# Designing a minibinder for a STAS/SEC14 domain-containing protein

Target, from Alphaproteobacteria: MNTSPDGSIVRRDTPRPDLIAFEIKDKITRPDIEWMSAIADGAMTAHGTIDMLLIMSHYEGSELGARFDGYATGVMARSVAHIRHYVVVGAPAFARAMITLSGAVLPVETKTFDLSEEAEAWAYLAKAGPAKA

Starting binder: DAFREWLEEFFEQARQLRREMQPHRDEILEAYRAKLRAEGLIGEDDEEPTEEEKEAILDRIAVAAALLGMGVFHPPPLNQ

Here is the predicted structure of the unmutated complex.
């Protein structure tokens, strides 16, 4: 299923199975986060290491009380060792700064692009090639 | 206020992430050191971290992971 339970997130087609892409189109609910977490969890299990792309076409944040639950937090904790590139398109400047700072510490390579630079984000990930290469 | 509330959620998320990292501790530490090696920040001759240093590294990683997750999904209300 390519649409999240509350419809805020759409999974985008990618050129390789170890690249997981989501487009976030509205305010995110807890079921939306759990849905994304389950897909990422399955991909990490199937491929060992993955790349992730988030396209924030309508950046609204999340609803009150939609912070990560125990399952989603557990997936995120495991993902620290299993995500190579974490690329975000369309985050505002302060969120981009937070994402960039996180990449300085995490063993995850973070990168941000303006919404107008979505094509550059896809190109960056295509040039990087398969996560297991 | 809204920012203080955000900070409380951030630190709570970081604490929960740190707890959830424990079963994956060795894997995370290995990935962290592999990245530092690839970036030229440590070498083959660098001493292995002590247990206290490992815990400090995991604490920092948990804070950074919370920063990433909340930066993407629950950013602070700084542009109101």

All structures and binding outcomes here are computed predictions, not measurements.

## Candidate 1

The binder's Ile28 rests on target Val80, Leu68 on Tyr86, Ile99 and Leu106, and Pro75 on Tyr59 and Gly61, while His74 hydrogen-bonds to target Ser62. Would Ile28Val, Leu68Met, His74Gly and Pro75Ala change binding relative to the parent, the best design so far?

Prediction: Yes, binding weakens, so the parent stays. Val28, Gly74 and Ala75 only graze the target, and Met68 trades target Ile99 for Ser102. Three shortened side chains probably leave the interface underfilled.

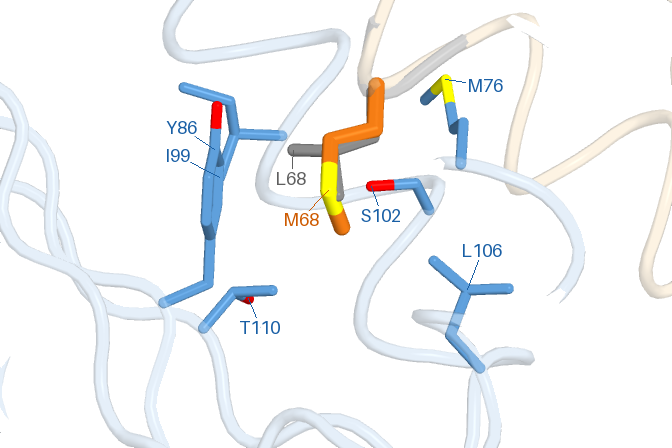
Leu68Met near target Tyr86, Ile99, Ser102 and Leu106, with the old side chain gray, the new orange and target residues blue. In every panel, a dashed line is a polar contact in that particular model; the description keeps to bonds found in a majority of the models.

## Candidate 2

Binder Glu9 grazes target Arg67, Gln16 and Glu20 lie against Thr73, and Lys35 contacts Leu106 and Pro107 while hydrogen-bonding to Gly103's backbone. How does binding with Glu9Arg, Gln16His, Glu20Met and Lys35Ala compare with the parent's?

Prediction: It is much weaker, and the parent remains. The first three positions keep their contacts, but Ala35 reaches only target Pro107. Losing lysine's reach and hydrogen bond may be costly, as may placing arginine beside target Arg67.

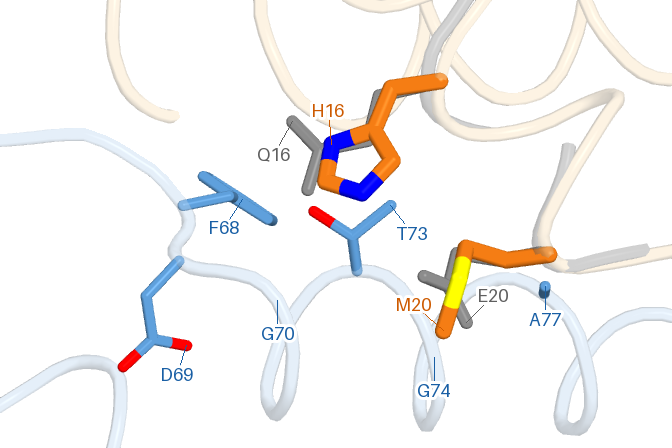
Glu20Met and Gln16His near target Phe68, Thr73 and Gly74.

## Candidate 3

Binder Ala31 sits against target Ala81 and Pro107, while Tyr32 brushes Val105 and Pro107. What is the effect of Ala31Val and Tyr32Val on binding?

Prediction: Negative, so neither is kept. Val31 touches the same residues, and Val32 settles against target Pro107. The contacts explain little, though valine branches close to the backbone and suits a helix less well than alanine.

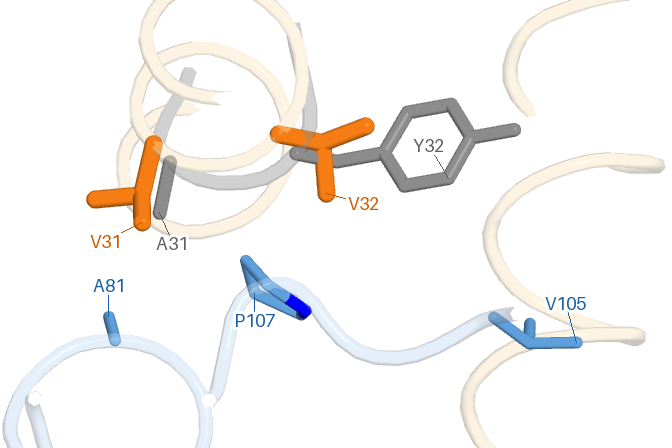
Ala31Val and Tyr32Val near target Ala81, Val105 and Pro107.

## Candidate 4

Binder His24 leans on target Arg78, and Ala65 scarcely reaches Met76, Val80 and Leu106. Does the candidate with His24Tyr and Ala65Lys outperform the parent?

Prediction: Yes, it binds more tightly and becomes the parent. Tyr24 covers target Ala77 as well as Arg78. Lys65 lies across Met76, Val80 and Leu106 and hydrogen-bonds to Ser79. The larger ring and lysine's hydrocarbon stem probably cover exposed nonpolar surface, though their contributions cannot be separated.

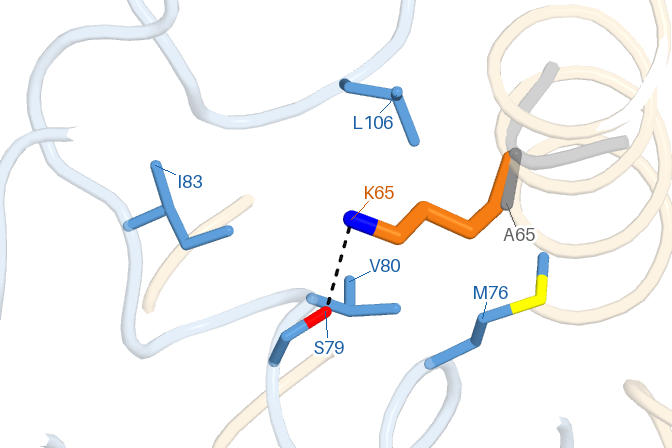
Ala65Lys near target Met76, Ser79, Val80 and Leu106.

## Candidate 5

Binder Glu20 contacts target Thr73 and Gly74, and Met21 contacts Ala77. Binder Gly69 skims target Phe68 and Met76, and Gly71 skims Phe94, Ala95 and Met98. Do Glu20Ala, Met21Phe, Gly69Asp and Gly71Ala bring a gain, a loss or no change?

Prediction: A gain, and all four pass into the parent. Ala20 retains target Thr73, Phe21 spans Ala77 and Val80, Asp69 meets Phe68 and Met76, and Ala71 fits against Ala95 and Met98. Filling these spaces plausibly helps, and replacing two flexible glycines may steady the binder's third helix.

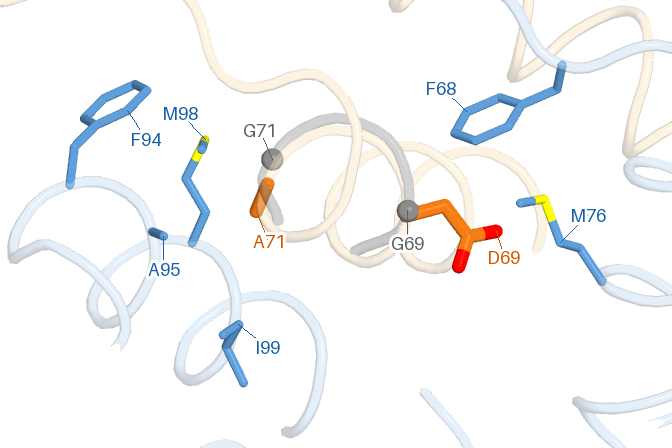
Gly71Ala and Gly69Asp near target Phe68, Met76, Ala95 and Met98.

## Candidate 6

Binder Gln13 touches target Phe68 and hydrogen-bonds to Thr73, while Leu67 lies on Met98 and Ser102. Do Gln13Ala and Leu67Ser weaken the interaction?

Prediction: No, it is essentially unaffected, and the parent stays. Both smaller residues nearly lose touch with the target. The old contacts may be dispensable, or offset by new ones, including binder Ala71's with target Tyr59 and Ile99.

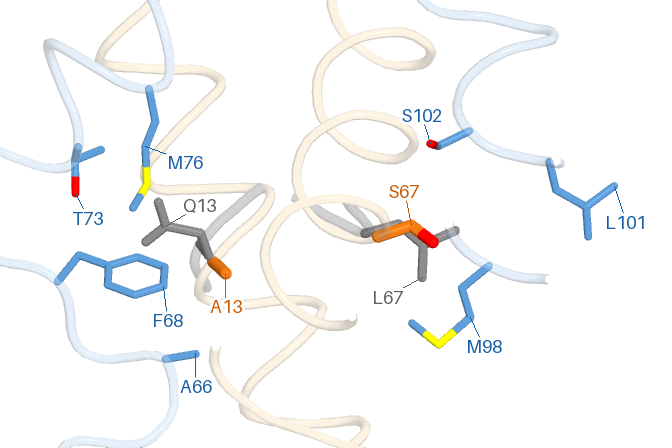
Leu67Ser and Gln13Ala near target Phe68, Thr73, Met98 and Ser102.

## Candidate 7

Binder Glu9 now forms a salt bridge with target Arg67, and Lys65 covers Met76, Val80 and Leu106. Would Glu9Ala and Lys65Gln make the binder bind any differently?

Prediction: No, about the same, so the parent is retained. Ala9 loses the salt bridge, and Gln65 keeps only target Val80. Neither charge appears essential, perhaps because water competes for surface charges.

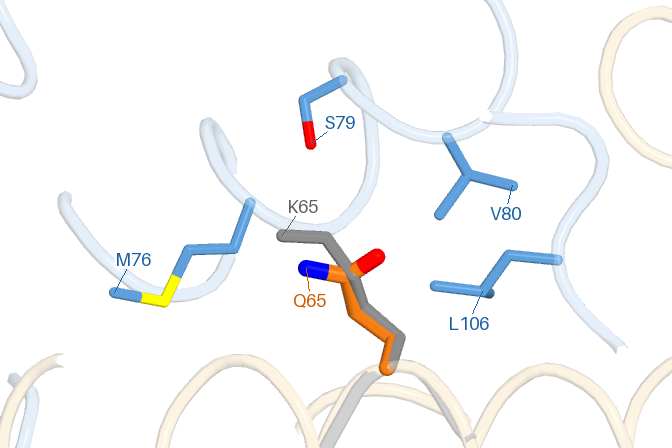
Lys65Gln near target Met76, Val80 and Leu106.

## Candidate 8

Binder Ala64 nestles against target Ser102, Val105 and Leu106, while His74 hydrogen-bonds to Ser62 and touches Ala66 and Phe68. How does the candidate with Ala64Ser and His74Ile bind?

Prediction: Much as the parent does, and it is not adopted. Ser64, still small, keeps the same neighbors. Ile74 loses the hydrogen bond but contacts target Ile33, Ala66, Arg67 and Phe68, so nonpolar packing may compensate.

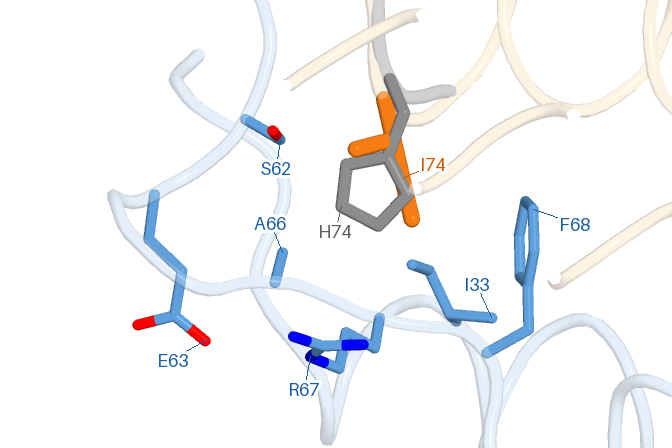
His74Ile near target Ile33, Ser62, Ala66, Arg67 and Phe68.

## Candidate 9

Binder Glu9 pairs with target Arg67, Phe21 covers Ala77 and Val80, Leu67 meets Met98 and Ser102, and Ala71 meets Ala95 and Met98. What is the effect of Glu9Tyr, Phe21Lys, Leu67Phe and Ala71Asp?

Prediction: Strongly negative, leaving the parent in place. Tyr9 swaps the salt bridge for a hydrogen bond to target Phe68's backbone. Lys21 loses target Val80, Phe67 loses Ser102, and Asp71 presses against Ala95 and Met98. Putting charges on two nonpolar patches is a likely cause, since charged groups shed water reluctantly.

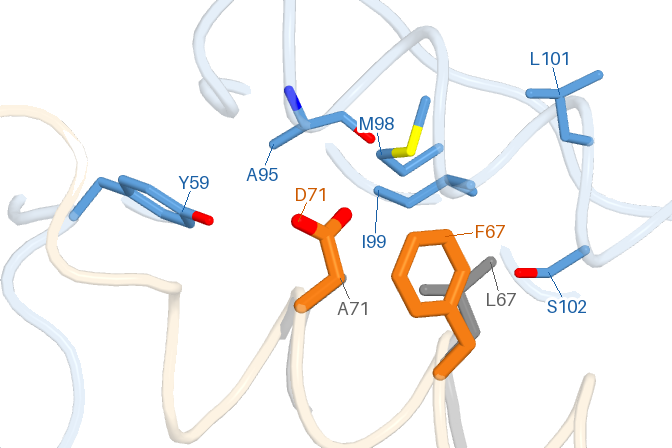
Ala71Asp and Leu67Phe near target Tyr59, Ala95, Met98 and Ser102.

## Candidate 10

Binder Ala20 touches target Thr73, Phe21 touches Ala77 and Val80, Asp69 touches Phe68 and Met76, and Ala71 touches Ala95 and Met98. Do Ala20Asn, Phe21Arg, Asp69Tyr and Ala71Val improve on the parent?

Prediction: No, the candidate underperforms and is dropped. Asn20 and Arg21 make only glancing contact, Tyr69 loses target Phe68, and Val71 keeps alanine's neighbors. The missing ring at binder position 21 may again matter, though any of the four could contribute.

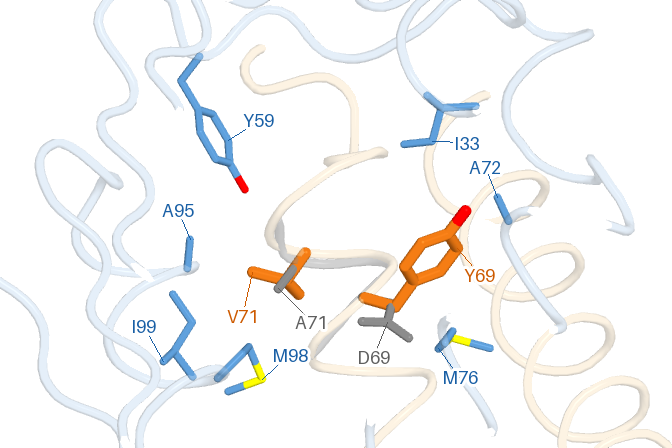
Ala71Val and Asp69Tyr near target Tyr59, Met76, Ala95 and Met98.

## Candidate 11

Binder Leu17 lies across target Thr73, Met76 and Ala77, with Tyr24 on Ala77 and Arg78. Binder Asp69 meets target Phe68 and Met76, and Ala71 meets Ala95 and Met98. Is it gain, loss or no change with Leu17Ala, Tyr24Ser, Asp69Asn and Ala71Leu?

Prediction: A large loss, so the parent stands. Ala17 has no lasting contact, and Ser24 and Asn69 keep only faint ones, although Leu71 adds target Ile99. Uncovering the target helix around Met76 and Ala77 probably outweighs that addition.

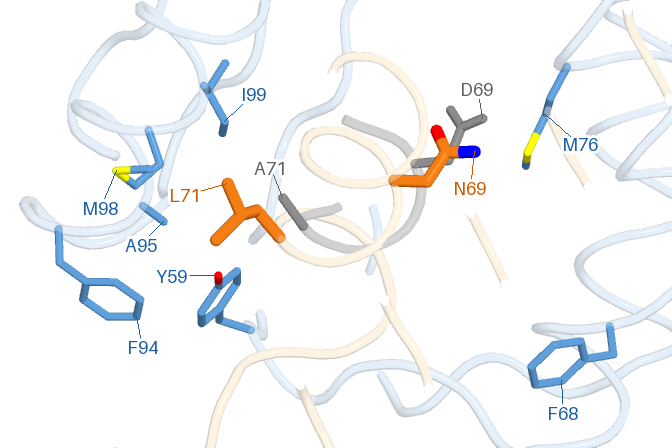
Ala71Leu and Asp69Asn near target Phe68, Met76, Ala95, Met98 and Ile99.

## Candidate 12

Binder Glu5 has no stable target contact, Gln16 grazes target Thr73, Tyr24 covers Ala77 and Arg78, and Ile61 now only brushes Val80, Val105 and Leu106. Do Glu5Lys, Gln16Arg, Tyr24Ile and Ile61Tyr weaken binding?

Prediction: No, it hardly changes, and the parent carries on. Lys5 and Arg16 remain peripheral, and Ile24 preserves tyrosine's contacts. Tyr61 spreads over target Val80, Val105, Leu106 and Pro107, but binder Lys35 and Leu68 lose contacts nearby, possibly canceling any benefit.

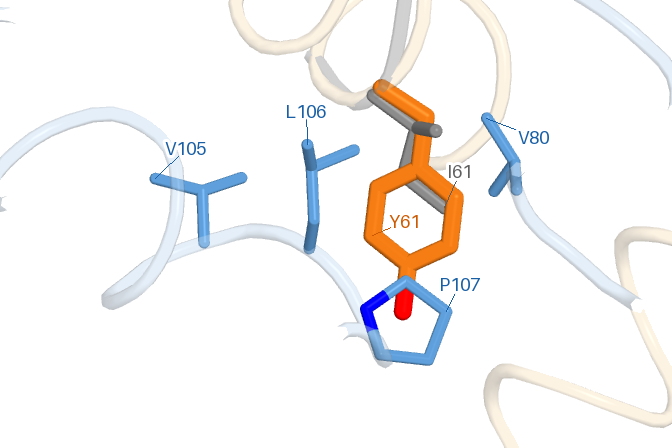
Ile61Tyr near target Val80, Val105, Leu106 and Pro107.

## Candidate 13

Binder Gln13 contacts target Phe68 and hydrogen-bonds to Thr73, and Ile28 rests on Val80. Would Gln13Lys and Ile28Glu alter binding?

Prediction: Yes, it weakens, and both are discarded. Lys13 keeps glutamine's contacts and adds a hydrogen bond to target Arg67's backbone. Glu28 leaves target Val80, as does binder Phe21. A carboxylate suits that nonpolar spot poorly, making Ile28Glu the likelier cause.

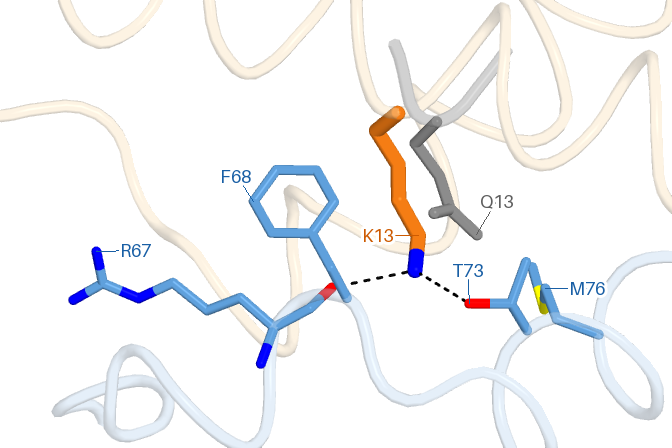
Gln13Lys near target Arg67, Phe68 and Thr73.

## Candidate 14

Binder Trp6 lies against target Met98, and Phe21 against Ala77 and Val80. How does binding with Trp6Val and Phe21Leu compare with the parent's?

Prediction: It is weaker, so the parent is unchanged. Val6 makes no consistent contact, and Leu21 retains only target Ala77. Both remain nonpolar, suggesting that the size and reach of one or both rings matter.

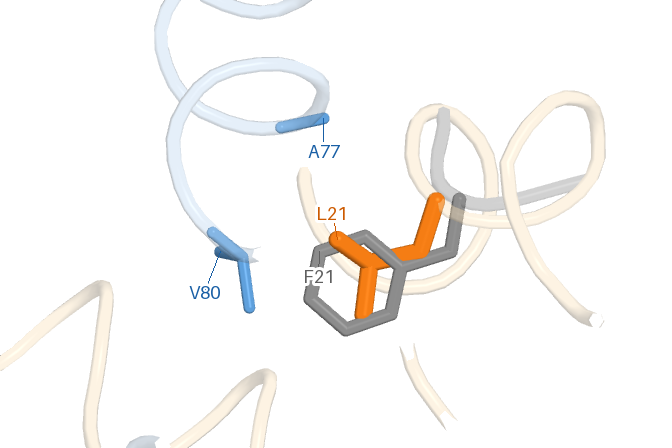
Phe21Leu near target Ala77 and Val80.

## Candidate 15

Binder Ala31 touches target Ala81 and Pro107, and Asp69 touches target Phe68 and Met76. How do Ala31Ile and Asp69Asn affect binding?

Prediction: Negatively, and the parent is kept. Ile31 gains no new neighbors, while Asn69 loses target Phe68. As with valine earlier, extra bulk at binder position 31 may fit poorly. The contacts do not show why aspartate would be preferable at 69.

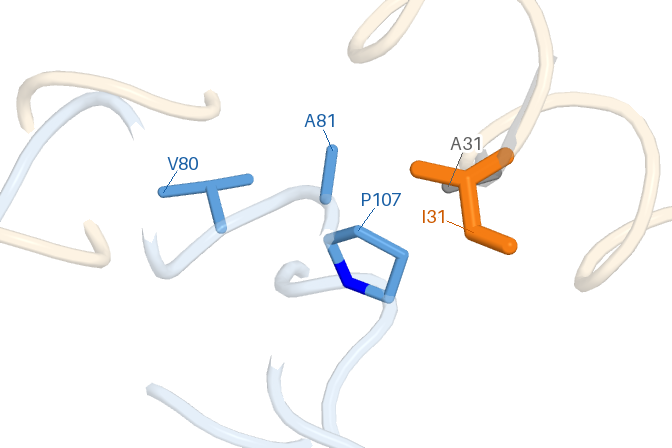
Ala31Ile near target Val80, Ala81 and Pro107.

## Candidate 16

Binder Trp6 contacts target Met98, Gln13 contacts Phe68 and Thr73, Ile28 contacts Val80, and Tyr32 lies near Pro107. Does the candidate with Trp6Arg, Gln13Asp, Ile28Val and Tyr32Ile outperform the parent?

Prediction: No, it falls far short and is set aside. Arg6 loses the target, while Val28 holds target Val80 and Ile32 meets Pro107. Asp13 trades its contacts for a salt bridge to target Arg67, as binder Glu9 loses its own. Lost packing at Trp6 may contribute, with one salt bridge merely replacing another.

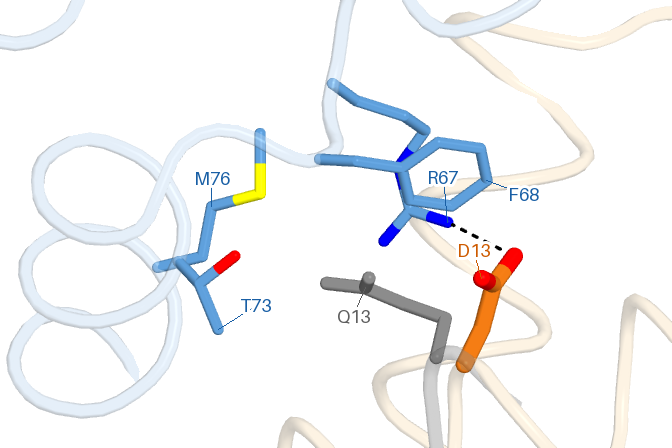
Gln13Asp near target Arg67, Phe68 and Thr73.

## What does this target want from a binder?

The best design is candidate 5, predicted to bind more tightly than the start. It carries Glu20Ala, Met21Phe, His24Tyr, Ala65Lys, Gly69Asp and Gly71Ala.

Final binder: DAFREWLEEFFEQARQLRRAFQPYRDEILEAYRAKLRAEGLIGEDDEEPTEEEKEAILDRIAVAKALLDMAVFHPPPLNQ

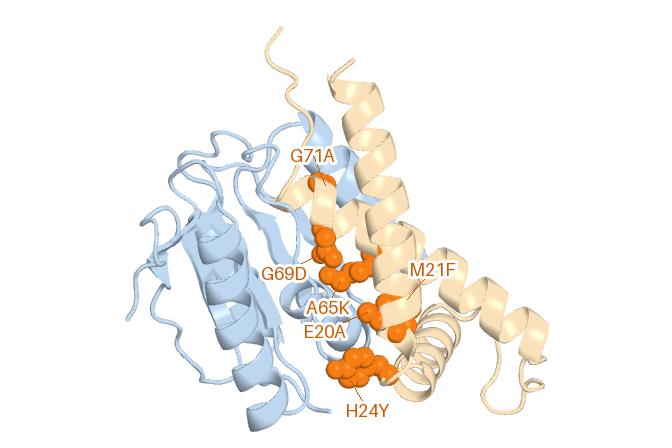
The final complex, with the target pale blue, the binder pale orange and side chains that differ from the start as orange spheres.

The predictions favor nonpolar coverage of the target's Thr73 to Val80 stretch by binder Leu17, Phe21, Ile28 and a substantial side chain at 24, either tyrosine or isoleucine. Around target Met98 to Pro107, they favor keeping binder Trp6, Lys35 and Leu68, with alanine at 31 and 71. Binder Val72 and Phe73 also contact hydrophobic target residues, but were never varied.

At binder position 65, lysine and glutamine both appear acceptable, as do histidine and isoleucine at 74 and alanine and serine at 64. Aspartate is favored at 69, for unclear reasons. The polar contacts of binder Glu9 and Gln13 seem dispensable.

The predictions argue against charges at binder positions 21, 28 and 71, larger residues at 31 and 71, branched replacements for Tyr32, and trimming the side chains that cover nonpolar target surface at 6, 17, 21 and 28. Because every candidate combines substitutions, each preference remains an inference.